# A helical minibinder against a Saprospirales SpoU-type methyltransferase

The target was a SpoU-type tRNA/rRNA methyltransferase domain-containing protein from Saprospirales: MPKDPNRPLSFHDLRPRPAERQAEIRTDRFPIALLLDRLVDPGNLGLLFRLADAARLQEIILWQTPMDEPGRKTRRIARSTVPIVPFRHLQTEAELAALTDEYSLVALEYTNRSIPYTEFQPTGPVLLLAGNEQEGLSPLLLDAAEASIHLPMYGLNSSLNVACAASVAVYDLLGKFRT

The starting design was a 67-residue minibinder: MITEERVRRRLEFQRGRFPPFIRAVRRFARANKGNPEAEELASELRVLSLRILRALREAADALREAR

A model of the two together, with the target as the first chain:
């Protein structure tokens, strides 16, 4: 009987990758990193760890966040991705200054100068800046960013959850680096 | 001649020049990789850039609030 093309694939169909491939994935990451500016919600952090693993992001940077370590809720939502995804906690201007050497800073924020995310073209490694759930990105990060990008909103709500917005922007950037 | 609004706009213009400057510092560091003096200068310029950005924003904000 013909195979059902619409049958969802199960865990057994999507078996874990071989050990050699897993070692490569841990070390060969796309030149896209994610900075989380004063992120406070453990659920959003968990979703962002899953994003970072799925997209093979370079790292997560926890910028001036009250969370020192991913907690129980974050680990539950993130599944097994917390030990896979590199992350570091940074707090000082000197540490931020060092990031401007490693990455082009790109703000994910609706501003007077932002452009639609699809129009941005990366010229090297990108640090995507995602803002606080309530306040958005801090003024220093917005001013230091090389570009600001936004997701156009076509509905009635003017904002989208930060993990959702980051996922869209990250996968668009991924496509640009693969070409 | 110069109004508070014109000064505020000038400060905003100067902030906008810093992302290209930060890129130039990165290019300088890359071109001089392995030179300890150049690496130290680049590190200092990156930190100073963030300090100046904060100061320019604070000055512009002070002018807006003075109204």
């Amino acid at each position: 009987m013909p195979k059902d093309p619409n049958r969802p694939l199960s865990f057994h169909d999507l078996r874990p990758r071989p050990a050699e491939r897993q070692a490569e994935i841990r070390t060969d990451r796309f030149p896209i990193a994610l900075l989380l500016d004063r992120l406070v919600d453990p659920g959003n952090l968990g979703l962002l760890f899953r994003l970072a693993d799925a997209a093979r992001l370079q790292e997560i940077i926890l910028w001036q966040t009250p969370m020192d370590e991913p907690g129980r809720k974050t680990r539950r939502i993130a599944r097994s991705t917390v030990p896979i995804v590199p992350f570091r906690h940074l707090q000082t201007e000197a540490e931020l200054a060092a990031l401007t050497d490693e990455y082009s800073l790109v703000a994910l924020e609706y501003t007077n100068r932002s452009i639609p995310y699809t129009e941005f073209q990366p010229t090297g490694p990108v640090l995507l800046l995602a803002g606080n759930e309530q306040e958005g990105l801090s003024p220093l990060l917005l001013d230091a960013a090389e570009a600001s990008i936004h997701l156009p909103m076509y509905g009635l709500n003017s904002s989208l959850n930060v993990a959702c917005a980051a996922s869209v922007a990250v996968y668009d950037l991924l496509g640009k680096f693969r070409t | 001649m110069i109004t508070e609004e014109r000064v505020r706009r000038r400060l905003e213009f100067q902030r906008g020049r810093f992302p290209p400057f930060i890129r130039a510092v990165r290019r300088f560091a890359r071109a001089n990789k392995g030179n300890p003096e150049a690496e130290e200068l680049a590190s200092e310029l990156r930190v100073l850039s963030l300090r100046i950005l904060r100061a320019l924003r604070e000055a512009a904000d002070a002018l807006r609030e003075a109204r």

The site comprised two helical stretches of the target, E93 to E102 and P139 to A144, with neighbouring loop and strand residues including Y103, S104, A145 and E146. It mixed acidic side chains with small nonpolar patches, and the binder met it with two helices. Below, residues numbered 93 or higher belong to the target, and lower numbers to the binder.

All complexes were modelled, so every structure and binding outcome is a prediction rather than a measurement. Each round mutated the template, meaning the best design so far, and was judged against it.

## Arginines on the two helices

Round 1 introduced R26->Y in helix 1. The arginine had hydrogen-bonded to S104 and the backbone of T100 and Y103, rested against D101 and formed a salt bridge with E146. The variant was predicted to bind far more weakly than the template. It could not be placed reliably on the target, plausibly because tyrosine lacks both the charge and the multiple hydrogen-bond donors of arginine.

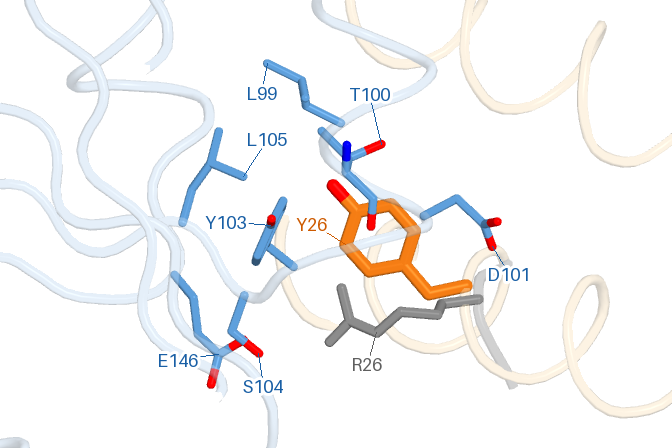
R26->Y overlaid on the template's pose near T100, D101, Y103, S104 and E146, with the old side chain gray, the new one orange and target residues blue. These views use one predicted model apiece and draw its polar contacts as dashes; the text follows the consensus of the predictions, so the two can differ.

Round 2 concerned R23->W, where the helix 1 arginine had lain against E146. Relative to the template, predicted affinity was greatly lowered. No dependable pose emerged; the bulky indole may have been difficult to accommodate beside the target's loop.

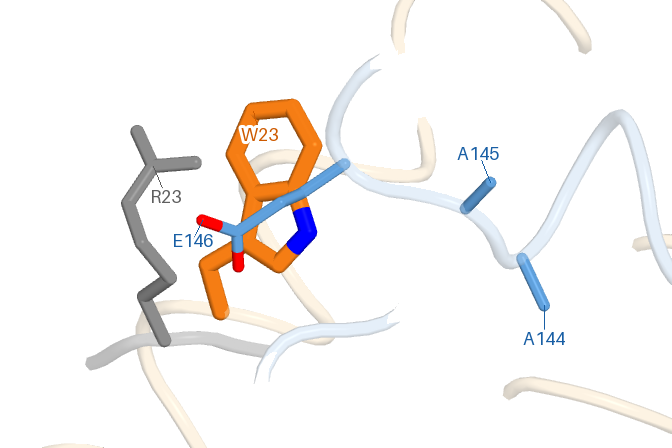
R23->W beside A144, A145 and E146.

In round 3, R54->I replaced a helix 2 arginine that formed a salt bridge with E93. The mutation strongly disfavored binding in the model. The binder's placement became uncertain, and the loss of the charge pair was a likely contributor.

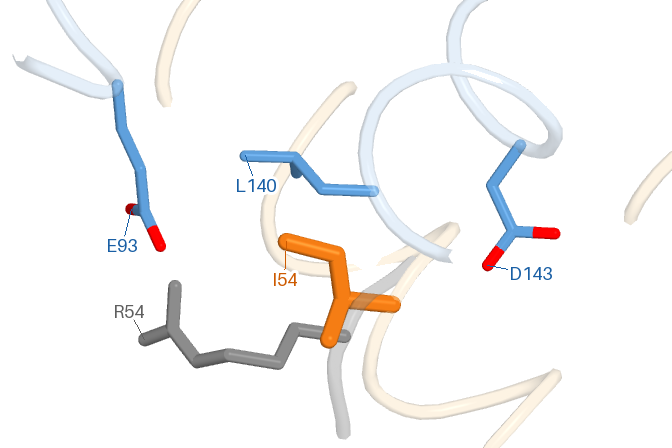
R54->I with E93, L140 and D143.

## The margins around D101, E93 and A145

Round 4 combined A29->S/K33->R. A29, in helix 1, had only grazed D101, and K33, in the following loop, had made no consistent contact. Judged against the template, the pair conferred improved predicted binding and was carried forward. S29 now hydrogen-bonded to D101 and R33 formed a salt bridge with it. Both suited a carboxylate, although their separate contributions could not be resolved.

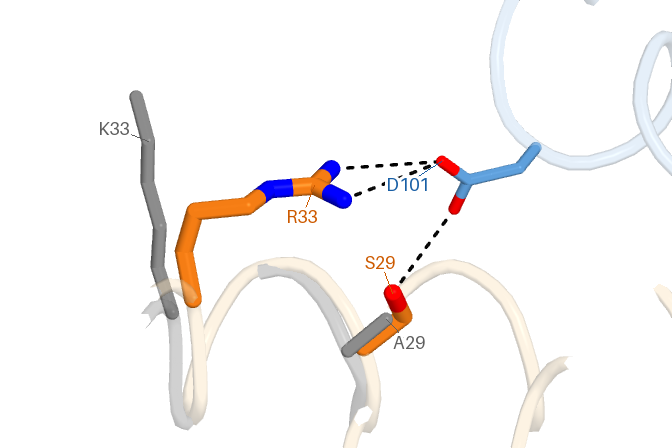
A29->S/K33->R around D101.

Round 5 made R51->D at a helix 2 position that had only brushed E93. Predicted binding deteriorated. The aspartate put a negative charge close to that glutamate, suggesting repulsion, and P19 also lost its contact with A145.

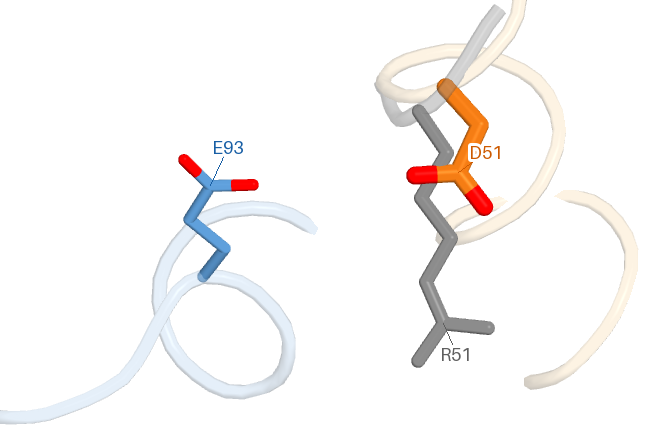
R51->D next to E93.

Round 6 tested V47->I, where the helix 2 valine had rested on A94. This binder was expected to hold the target about as well as the template, which was retained. Isoleucine touched the same alanine, so its extra carbon apparently added little.

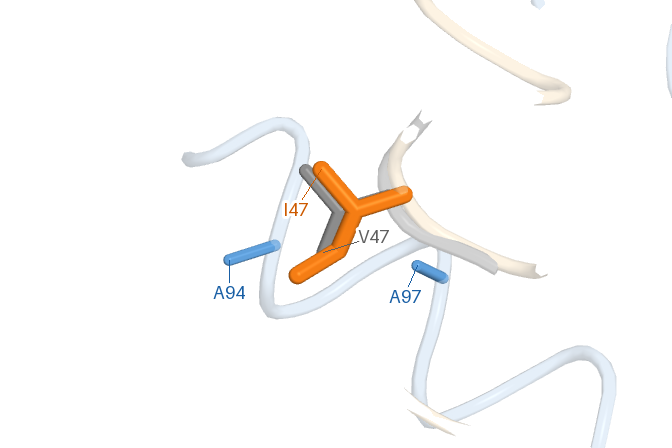
V47->I facing A94 and A97.

Round 7 turned to P19->Q in helix 1, where proline had sat against A145. Computed affinity fell below that of the template. Glutamine hydrogen-bonded to the A145 backbone and touched E146, while L50 gained contact with A144 and R51 paired with E93. However, I22 left T100, R23 no longer lay against E146, R26 lost its bond to S104, and R15 approached the target's like-charged R113. These shifts seemed to outweigh the gains.

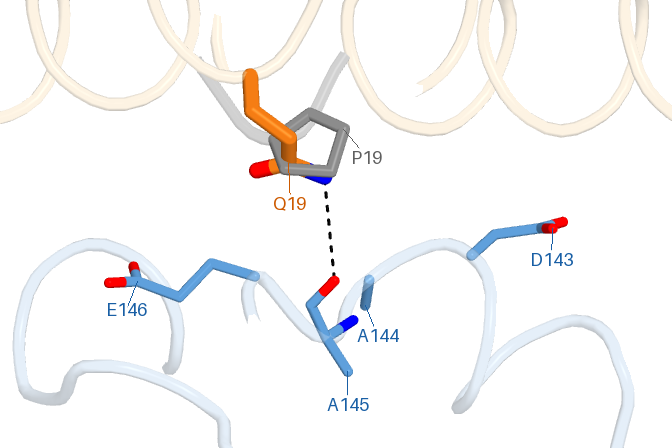
P19->Q alongside target residues D143 to E146.

## The face of helix 2

Round 8 paired L50->Q/L53->G. L50 had packed against E93, L96, A97 and L140, and L53 against D143 and A144. Together the mutations heavily disfavored predicted binding, and the model found no convincing arrangement. Glutamine brought polarity to a largely nonpolar patch, while glycine removed a side chain and may have weakened the helix. Either could have been responsible.

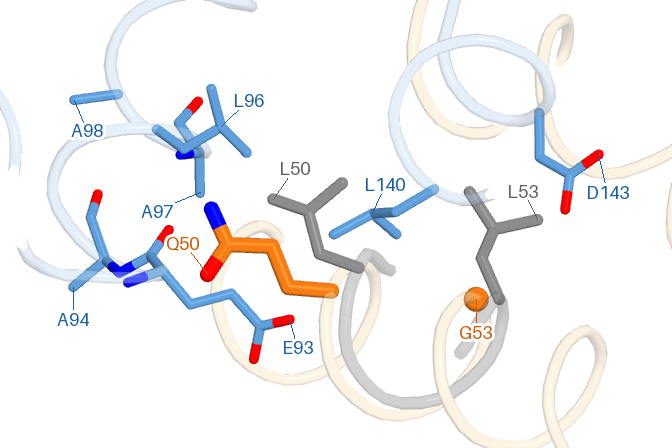
L50->Q/L53->G overlaid on the template's pose near E93, L96, A97, L140 and D143.

In round 9, R46->Y altered an arginine that lay across A97 and D101 and formed a salt bridge with the latter. Compared with the template, it gave greatly diminished predicted binding. The pose was unresolved, probably because a rigid, neutral ring could not replace a flexible chain ending in a positive charge.

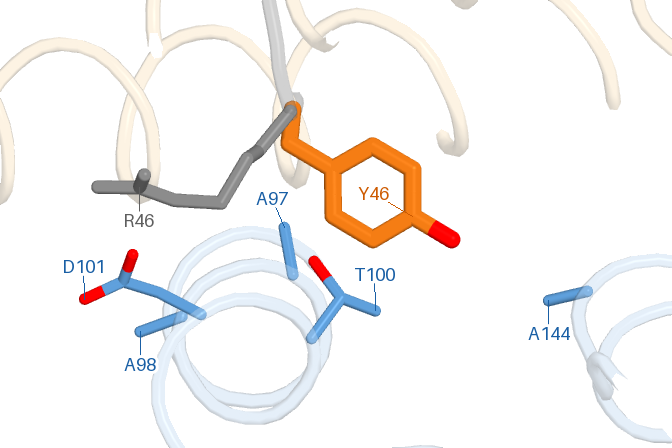
R46->Y overlaid on the template's pose near A97, T100 and D101.

Round 10 tried R54->P at the arginine paired with E93. Binding worsened in the prediction, though less severely than with isoleucine. Proline contacted L140, and R15 gained packing against D143. Both replacements at position 54 removed the salt bridge, consistent with its mattering, but the contacts did not clearly explain why proline, usually disruptive in a helix, cost less.

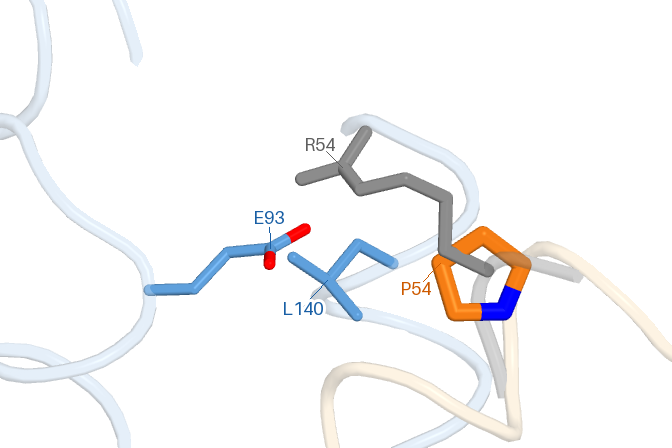
R54->P with E93 and L140.

## Helix 1 and the middle of the interface

Round 11 introduced R23->A. In this template, R23 both touched E146 and formed a salt bridge with it. The variant was predicted to bind more tightly and became the new template. Alanine scarcely reached E146, and V47 lost contact with A94, so no added contact accounted for the gain. Taken with the tryptophan result, this suggested that a small side chain relieved crowding here and that the salt bridge was dispensable.

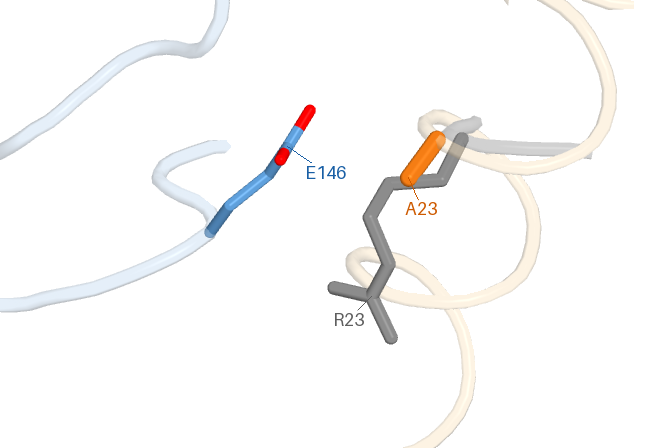
R23->A near E146.

Round 12 examined F18->I, at a helix 1 residue without sustained target contact. Predicted affinity rose, and the mutation was kept. Isoleucine likewise stayed clear of the target, while R30 lost its hydrogen bonds to the backbone of D101 and E102. The contacts left the improvement unexplained; an effect on the binder's own packing was possible.

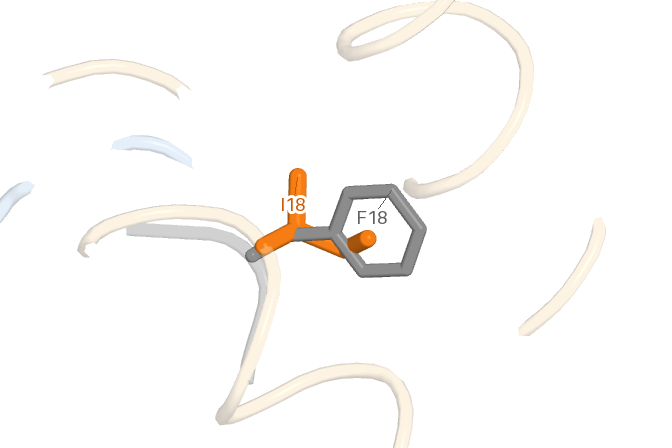
F18->I, with no target residue close enough to be drawn.

Round 13 made R26->F. The arginine still bonded to the T100 and Y103 backbone, paired with E146 and packed against D101, Y103 and S104. The mutation sharply disfavored modelled binding. As with tyrosine, no trustworthy pose resulted, presumably because the ring could not supply those polar interactions.

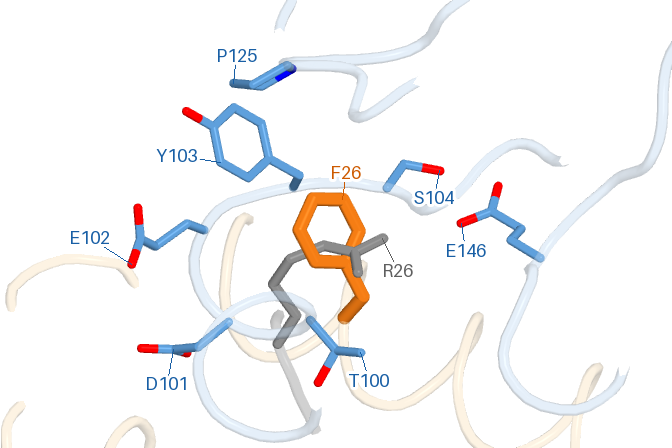
R26->F among T100, D101, Y103, S104 and E146.

Round 14 joined L50->R/R57->H in helix 2. L50 had contacted E93, L96 and A97, while R57 had rested on P139 and formed a salt bridge with D143. Against the template, the pair conferred much poorer predicted binding, and its placement was unreliable. Arginine may have buried a charge against L96 and A97, and the shorter, mostly neutral histidine may have failed to pair with D143. Neither was tested alone.

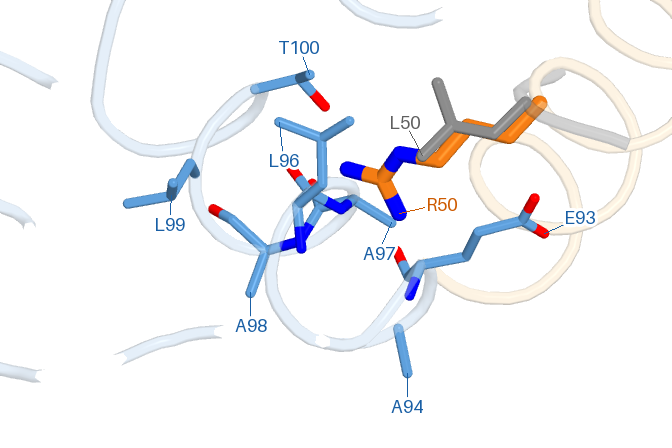
L50->R overlaid on the template's pose near E93, L96, A97 and T100.

Round 15 tested R26->Q, replacing the arginine that linked the T100 and Y103 backbone to E146. Predicted binding deteriorated greatly. Glutamine hydrogen-bonded to the backbone of T100, D101 and Y103 and touched D101, but made no salt bridge, and P19 lost contact with E146. Hydrogen bonding alone thus seemed insufficient: all three replacements at this position lacked arginine's charge.

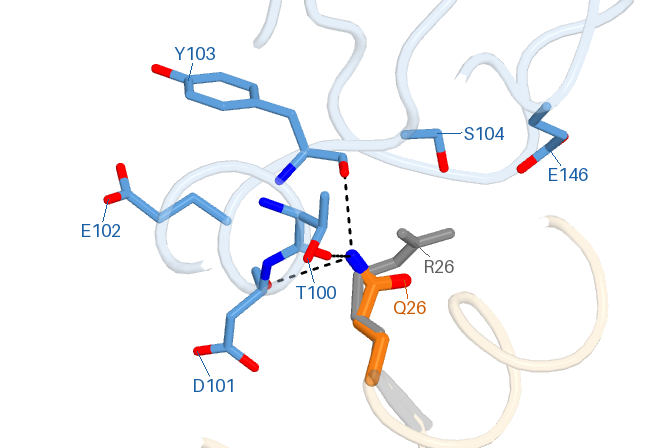
R26->Q among T100, D101, Y103, S104 and E146.

## What the target wants from a binder

The best design came from round 12 and carried F18->I/R23->A/A29->S/K33->R. It was predicted to bind far better than the starting design, with a confidently modelled interface.

Its sequence was: MITEERVRRRLEFQRGRIPPFIAAVRRFSRANRGNPEAEELASELRVLSLRILRALREAADALREAR

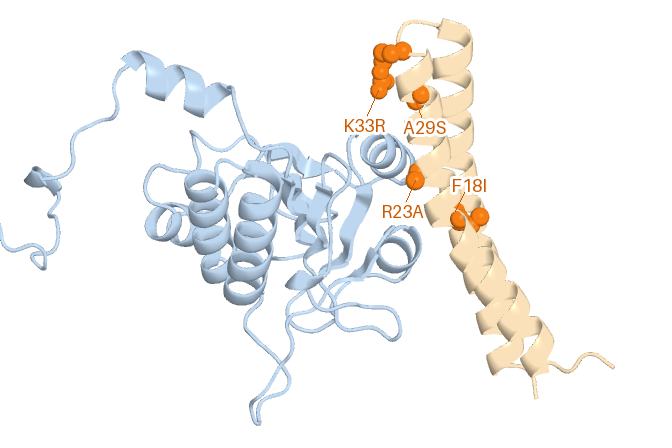
The final complex, with the target pale blue, the binder pale orange and side chains that differ from the start shown as orange spheres.

The predictions favored arginines facing the target's acids: R26 at E146 and the adjacent backbone, R46 at D101, and R54 at E93. R15 and R57 both paired with D143, though neither was varied alone. S29 and R33, favored as a pair, added polar partners for D101.

Between these charges, the models favored keeping nonpolar L50 over L96 and A97, and L53 by A144, although that evidence came from double mutations. They also preferred proline to glutamine at 19, a small residue at 23 and isoleucine to phenylalanine at 18, while position 47 accepted valine or isoleucine. They disfavored neutral replacements for R26, R46 or R54, a bulky ring at 23, and a negative charge at 51 beside E93.